Substitutions in a minibinder directed against sporulation protein YqfC

The binder covered a surface formed mainly by two strands of sporulation protein YqfC from Eubacteriales, together with adjoining loop residues. This surface presented aromatic and aliphatic side chains, several acidic groups and exposed backbone available for hydrogen bonding. The binder was a 66-residue helical miniprotein.

Target sequence, possibly a single domain of the protein: MNKAETARSLGLPKDVVFGMPVINITGDMQVVVQNFKSIVSYETTEVRLTTKKGCVGIKGKCLEIEYLDDDQIQIKGIICLVEYENHNRQK

Starting binder sequence: SRRRKREFAQLIFVFLQVFNRYRDELPEEELKRVVTEALVEYARENGIDEDFARRTAALTIRINFN

Folding the sequences together gives this model.
């Protein structure tokens, strides 16, 4: 069974489902980002990440990484701003 | 524990400082070595377990270098 037949028998292409960044915000206390690519910066006032669709910026106070693996990052602290810059714009 | 999470945050911060400082100056394999050595040295200077620092370096290398 080739890959095309396997993907069809399982229904949805997994790459489409797993390719999108998922951002979950719990009040002003926690942000979880799934399907990110890399960490750009990590400071007590700002965490920046890359994704396939753009950059995620998390700004606040006393920010710290609660959990980190290949698939997700969980950030705890006082969350002031979560921004998502979709695609790199020219100037 | 709160101490271990704090140590983890400190190691990640050191990793990114070194990574961003040298990413345009060193080849990838040398950069991996330099960031790992920086984390281990930071751990020694700050009473952080060396094996923990090496595992943290391996994780962040896997993430940021692909």
């Amino acid at each position: 069974m080739n890959k095309a037949e396997t993907a069809r028998s399982l229904g949805l292409p997994k790459d489409v489902v797993f390719g999108m960044p998922v951002i979950n915000i719990t009040g002003d206390m926690q942000v979880v980002v799934q399907n990110f690519k890399s960490i750009v910066s990590y400071e007590t006032t700002e965490v920046r990440l890359t994704t396939k669709k753009g950059c995620v910026g998390i700004k606040g106070k006393c920010l710290e990484i609660e959990y980190l693996d290949d698939d997700q990052i969980q950030i705890k602290g006082i969350i002031c701003l979560v921004e998502y810059e979709n695609h790199n714009r020219q100037k | 524990s709160r101490r271990r999470k704090r140590e983890f945050a400190q190691l990640i911060f050191v990793f990114l400082q070194v990574f961003n400082r040298y990413r345009d100056e060193l080849p990838e394999e040398e950069l991996k070595r330099v960031v790992t050595e920086a984390l281990v040295e930071y751990a020694r200077e700050n009473g952080i377990d060396e094996d923990f620092a090496r595992r943290t370096a391996a994780l962040t290398i896997r993430i940021n270098f692909n």

All structures and binding outcomes described here were computational predictions, and none was measured experimentally.

In the starting model, binder helix 1 ran across both strands. Its K5 formed a salt bridge with target E66, F8 rested against target L68, A9 and I12 met target Y42, and L16 lay over target I39, S41 and Y42. From helix 3, L59 contacted target L68 and D69, I63 contacted target F36 and L68, and R62 paired with target D70. Binder N20 and N64 hydrogen-bonded to the backbone of target V40 and I39, respectively. Each mutant was made from, and compared with, the best design up to that point, termed the reference. All substitutions were in the binder.

The I12Y substitution in helix 1 was predicted to be deleterious. The isoleucine had rested against target Y42, whereas the tyrosine mutant could not be placed on the target with confidence. A long, rigid ring with a polar tip may have been a poor match for the space that the compact isoleucine filled. The starting design remained the reference.

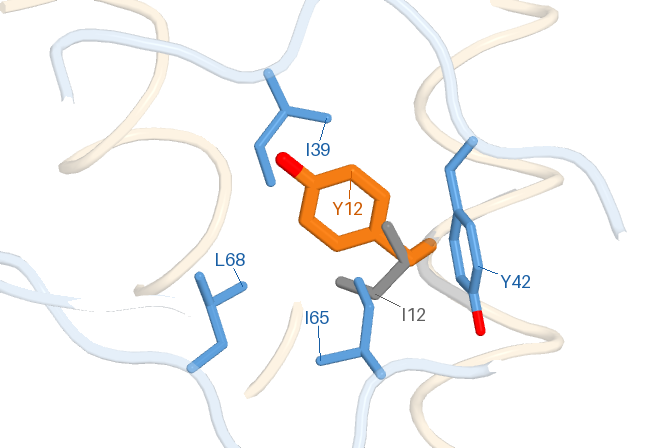
I12Y laid onto the earlier design's pose beside target I39, Y42, I65 and L68, with the old side chain in gray, the new one in orange and target residues in blue. Dashes in these pictures mark polar contacts in a single prediction; the text follows the consensus of the predictions, so the two can differ.

L16I, one turn further along the helix, was predicted to be strongly beneficial. Isoleucine touched the same target residues as leucine, I39, S41 and Y42, but the surrounding contacts changed. Binder A9 exchanged target Y42 for E64, binder F13 came against Y42, and binder Q17 gained a hydrogen bond to the Y42 backbone. Because the two side chains are isomers, the gain probably arose from shape, with the departure of leucine letting the helix settle differently along the strand. This mutant became the reference.

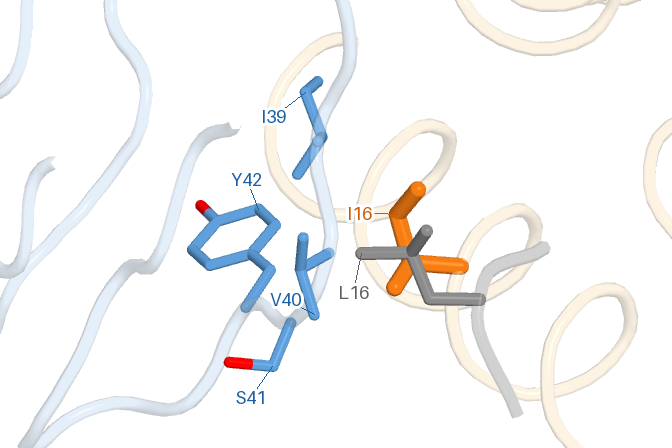
L16I with target I39, V40, S41 and Y42.

At the binder's C terminus, N66E was predicted to be deleterious and was not retained. Neither asparagine nor glutamate made a persistent contact with the target from this loop position, so the contacts did not explain the result.

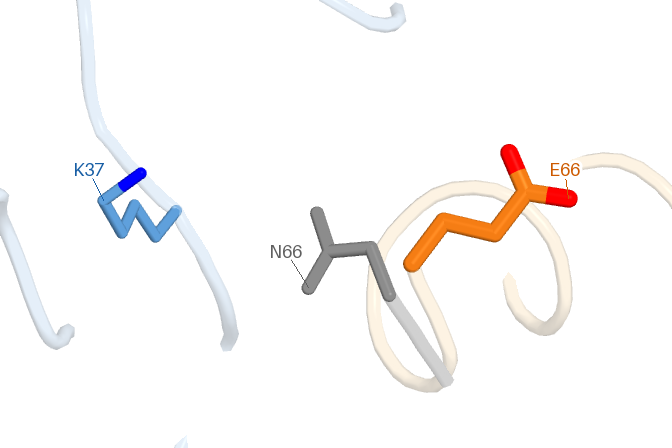
N66E with target K37.

A deleterious effect was also predicted for T60M in helix 3. Threonine had only grazed target L68, while the longer methionine reached target I39, and binder I12 picked up target I65. However, A9 lost its contact with target E64, I16 lost target Y42, and the hydrogen bond from Q17 to the Y42 backbone disappeared. The methionine seemed to have made its new contact at the cost of displacing helix 1, and the reference was unchanged.

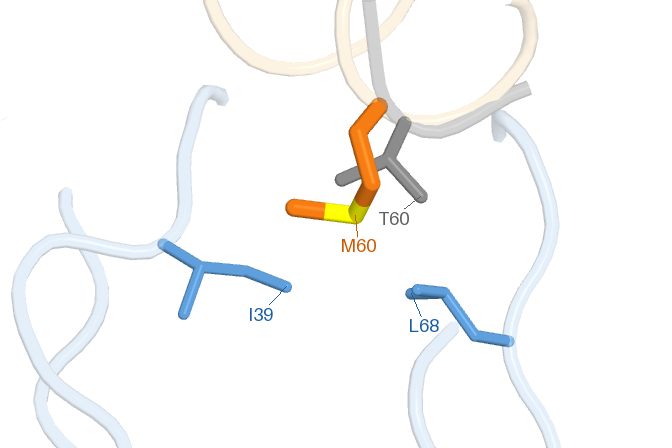
T60M with target I39 and L68.

Replacing F13 with asparagine (F13N) was predicted to be strongly deleterious. In the reference, the phenylalanine ring on helix 1 lay against target Y42, and without it no reliable complex was obtained. A short polar amide presumably could not provide comparable cover for the tyrosine. Phenylalanine was kept.

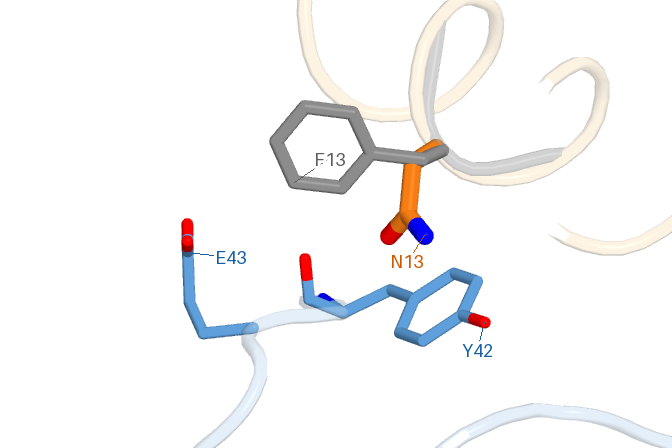
F13N laid onto the earlier design's pose, with target Y42 and E43.

The double mutant R6G/L59F was predicted to be strongly deleterious and was discarded. R6 in helix 1 had made only glancing contact with target E64, and L59 in helix 3 had rested on target L68 and D69. The mutant had no dependable binding mode. Glycine could have destabilized the helix and phenylalanine could have crowded the interface, but the two effects were not separable.

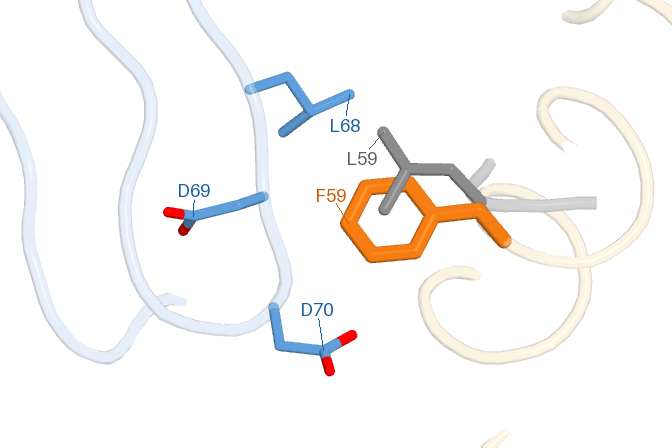
L59F with target L68, D69 and D70.

For A9M, the prediction was again strongly deleterious. The alanine methyl group had sat against target E64, and the methionine mutant could not be positioned reliably. Helix 1 probably approached the target too closely here to admit a long side chain, and alanine stayed in the reference.

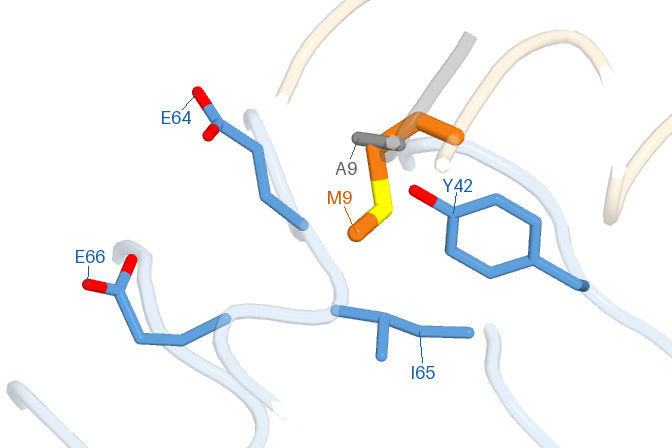
A9M with target Y42, E64, I65 and E66.

The neighboring substitution F8L was predicted to be beneficial. In the reference, phenylalanine touched target Y67 and L68. Leucine kept only Y67, but binder I12 gained a contact with target I65. The smaller hydrophobic side chain may have allowed helix 1 to sit more snugly on this strand, outweighing the lost contact. The mutant, carrying L16I and F8L, became the reference.

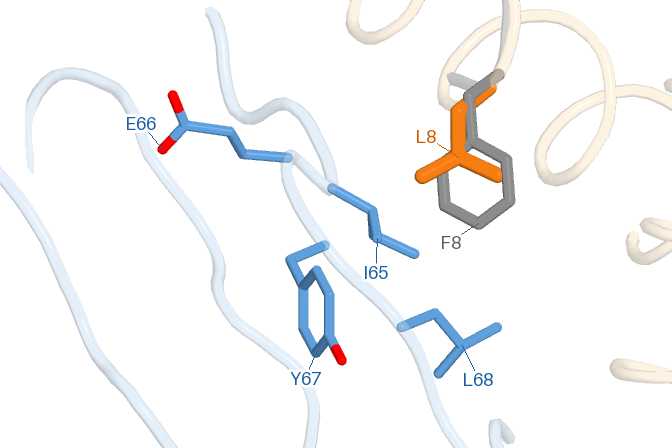
F8L with target I65, E66, Y67 and L68.

I16V was predicted to be neutral. Although one carbon smaller, valine preserved the contacts with target I39, S41 and Y42, and binder N64 additionally met target S38. The extra carbon of isoleucine thus appeared dispensable, but with no clear gain the reference kept I16.

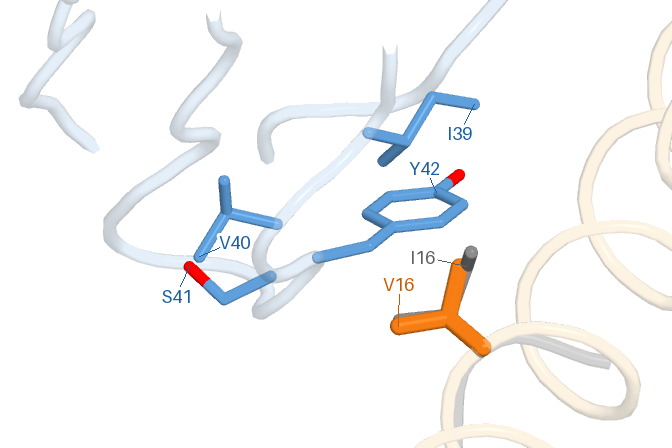
I16V with target I39, V40, S41 and Y42.

Together, F13Y and T60L were predicted to be beneficial. Tyrosine preserved the aromatic contact with target Y42, and leucine turned the marginal touch of threonine on target L68 into a full contact. Leucine plausibly supplied useful hydrophobic surface without the reach toward target I39 seen with methionine. Neither substitution was examined alone, however, so the gain could not be assigned to either one. Both were carried into the new reference.

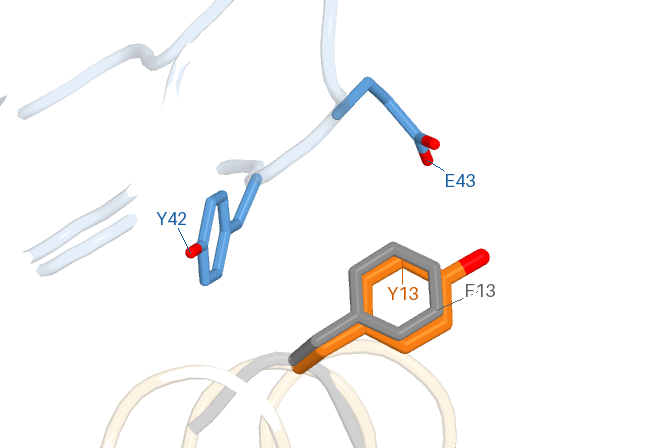
F13Y with target Y42 and E43.

K5R, near the start of helix 1, was predicted to be deleterious. Arginine still lay against target E66 but no longer formed the salt bridge that lysine had made. Positive charge alone was apparently insufficient, perhaps because the larger guanidinium group could not adopt a suitable geometry. Lysine was retained.

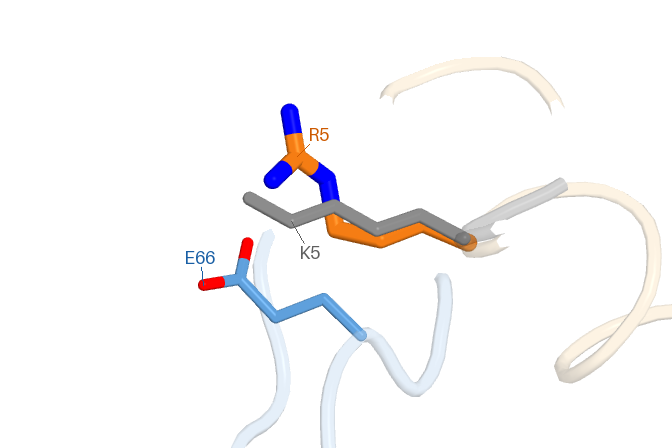
K5R with target E66.

In helix 3, L59H was predicted to be strongly deleterious. The reference leucine spanned target L68, D69 and D70. Histidine kept D69 and formed a hydrogen bond with D70, but it lost L68, and binder L8 lost target Y67. The new polar interaction did not appear to compensate for the missing hydrophobic packing, and the mutant was set aside.

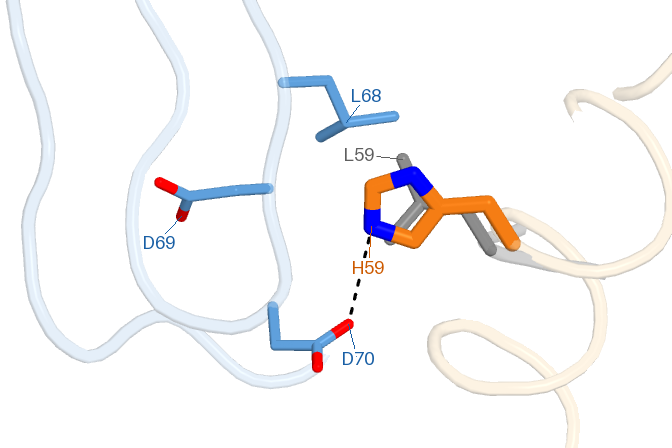
L59H with target L68, D69 and D70.

The predicted effect of I16M was neutral, leaving the reference unchanged. Methionine retained target I39 and Y42 and exchanged S41 for V40. Binder N64 gained packing against target I39, while Q17 lost its hydrogen bond to the Y42 backbone, and these changes may have offset each other. Since unbranched methionine performed about as well as isoleucine and valine, branching near the backbone could not by itself explain the earlier advantage over leucine.

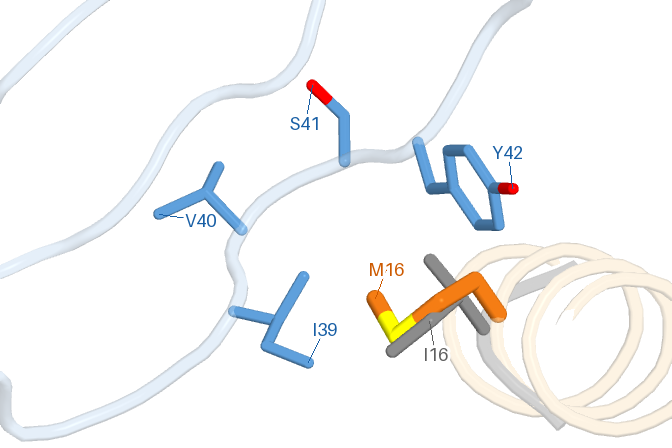
I16M with target I39, V40, S41 and Y42.

Methionine at position 12 (I12M) was predicted to be strongly deleterious. Isoleucine had bridged the two target strands through Y42, I65 and L68, whereas methionine gave up L68 and reached I39. Its neighbors shifted as well: binder L8 moved from target Y67 to I65, A9 moved from target E64 to Y42, and Y13 lost Y42. Taken with I12Y, this suggested that the compact shape of isoleucine helped set the position of helix 1, and I12 was kept.

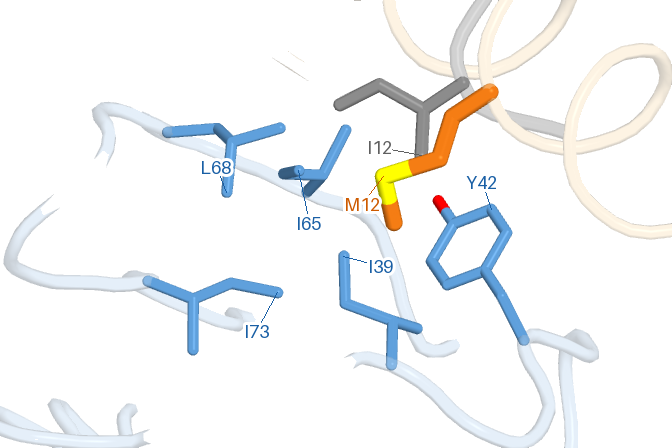
I12M with target I39, Y42, I65, L68 and I73.

Combining A9G with L60F was predicted to be strongly deleterious. A9 had contacted target E64 and L60 had contacted target L68, but no trustworthy arrangement was found for the mutant. Glycine removed a methyl group and favors helices less than alanine does, while phenylalanine added rigid bulk. Either or both could have been responsible, and neither was adopted.

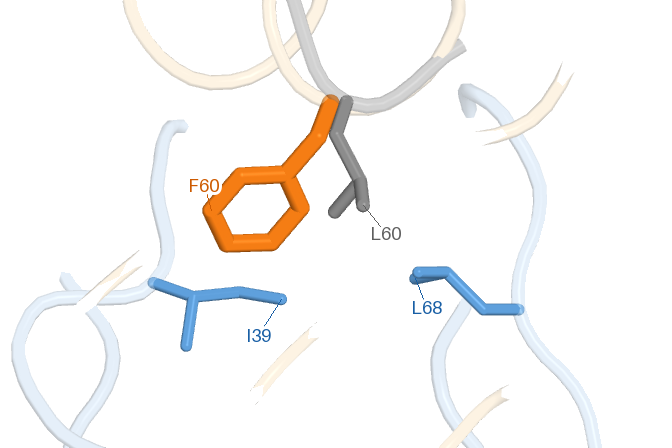
L60F with target I39 and L68.

Truncating L59 to alanine (L59A) was predicted to be strongly deleterious, so leucine remained. Alanine held none of the leucine's contacts with target L68, D69 and D70, and binder L8 again lost target Y67. The similar outcomes of a small side chain and a polar one implied that this position needed a hydrophobic group long enough to reach L68.

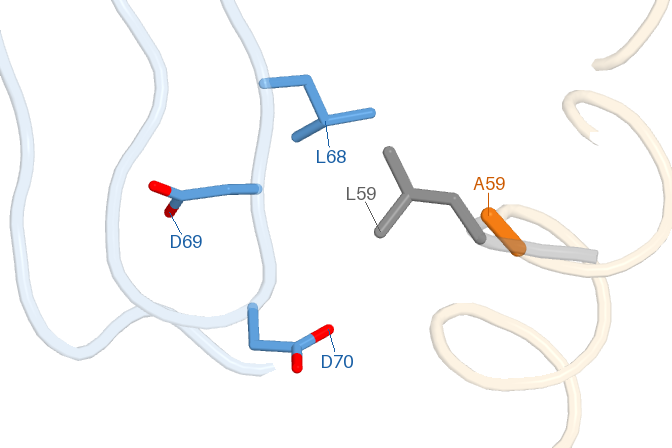
L59A with target L68, D69 and D70.

The pair L8I and Y13N was predicted to be strongly deleterious and was not carried forward. L8 had rested against target Y67 and Y13 against target Y42, and the mutant yielded no credible complex. Asparagine at position 13 had been highly damaging on its own in an earlier reference and may have sufficed here, leaving the effect of L8I unresolved.

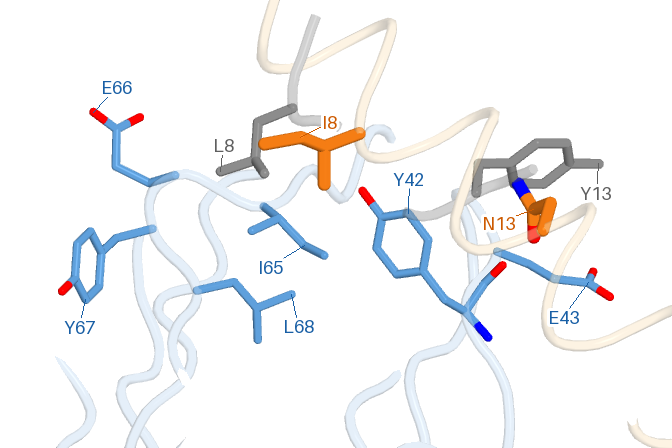
L8I and Y13N with target Y42, E43, I65, E66, Y67 and L68.

The best design overall carried F8L, F13Y, L16I and T60L. Its interface was modelled with confidence, and it was predicted to bind much better than the starting design.

Final binder sequence: SRRRKRELAQLIYVFIQVFNRYRDELPEEELKRVVTEALVEYARENGIDEDFARRTAALLIRINFN

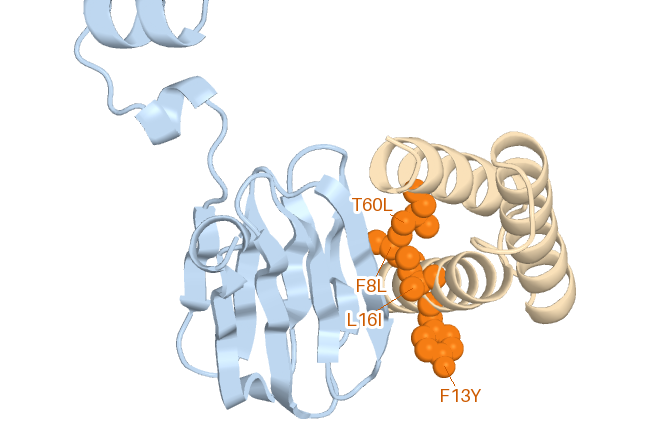
The whole final complex, with the target in pale blue, the binder in pale orange and side chains that differ from the start as orange spheres.

Overall, the predictions favored closely fitted hydrophobic cover of the target surface around I39, Y42, I65, Y67 and L68. On binder helix 1, this meant leucine rather than phenylalanine at position 8, alanine at 9, isoleucine at 12, an aromatic ring at 13, and isoleucine, valine or methionine rather than leucine at 16. On helix 3, they favored leucine at 59 against target L68, with leucine at 60 supported only in combination with Y13. Lysine at 5 was preferred for pairing with target E66. The final model also held the R62 salt bridge to target D70, the I63 contacts with target F36 and L68, and hydrogen bonds from Q17, N20 and N64 to the target backbone, although these binder positions were never varied. The predictions disfavored methionine at 9, 12 or 60, tyrosine at 12, asparagine at 13, alanine or histidine at 59, arginine at 5 and glutamate at 66.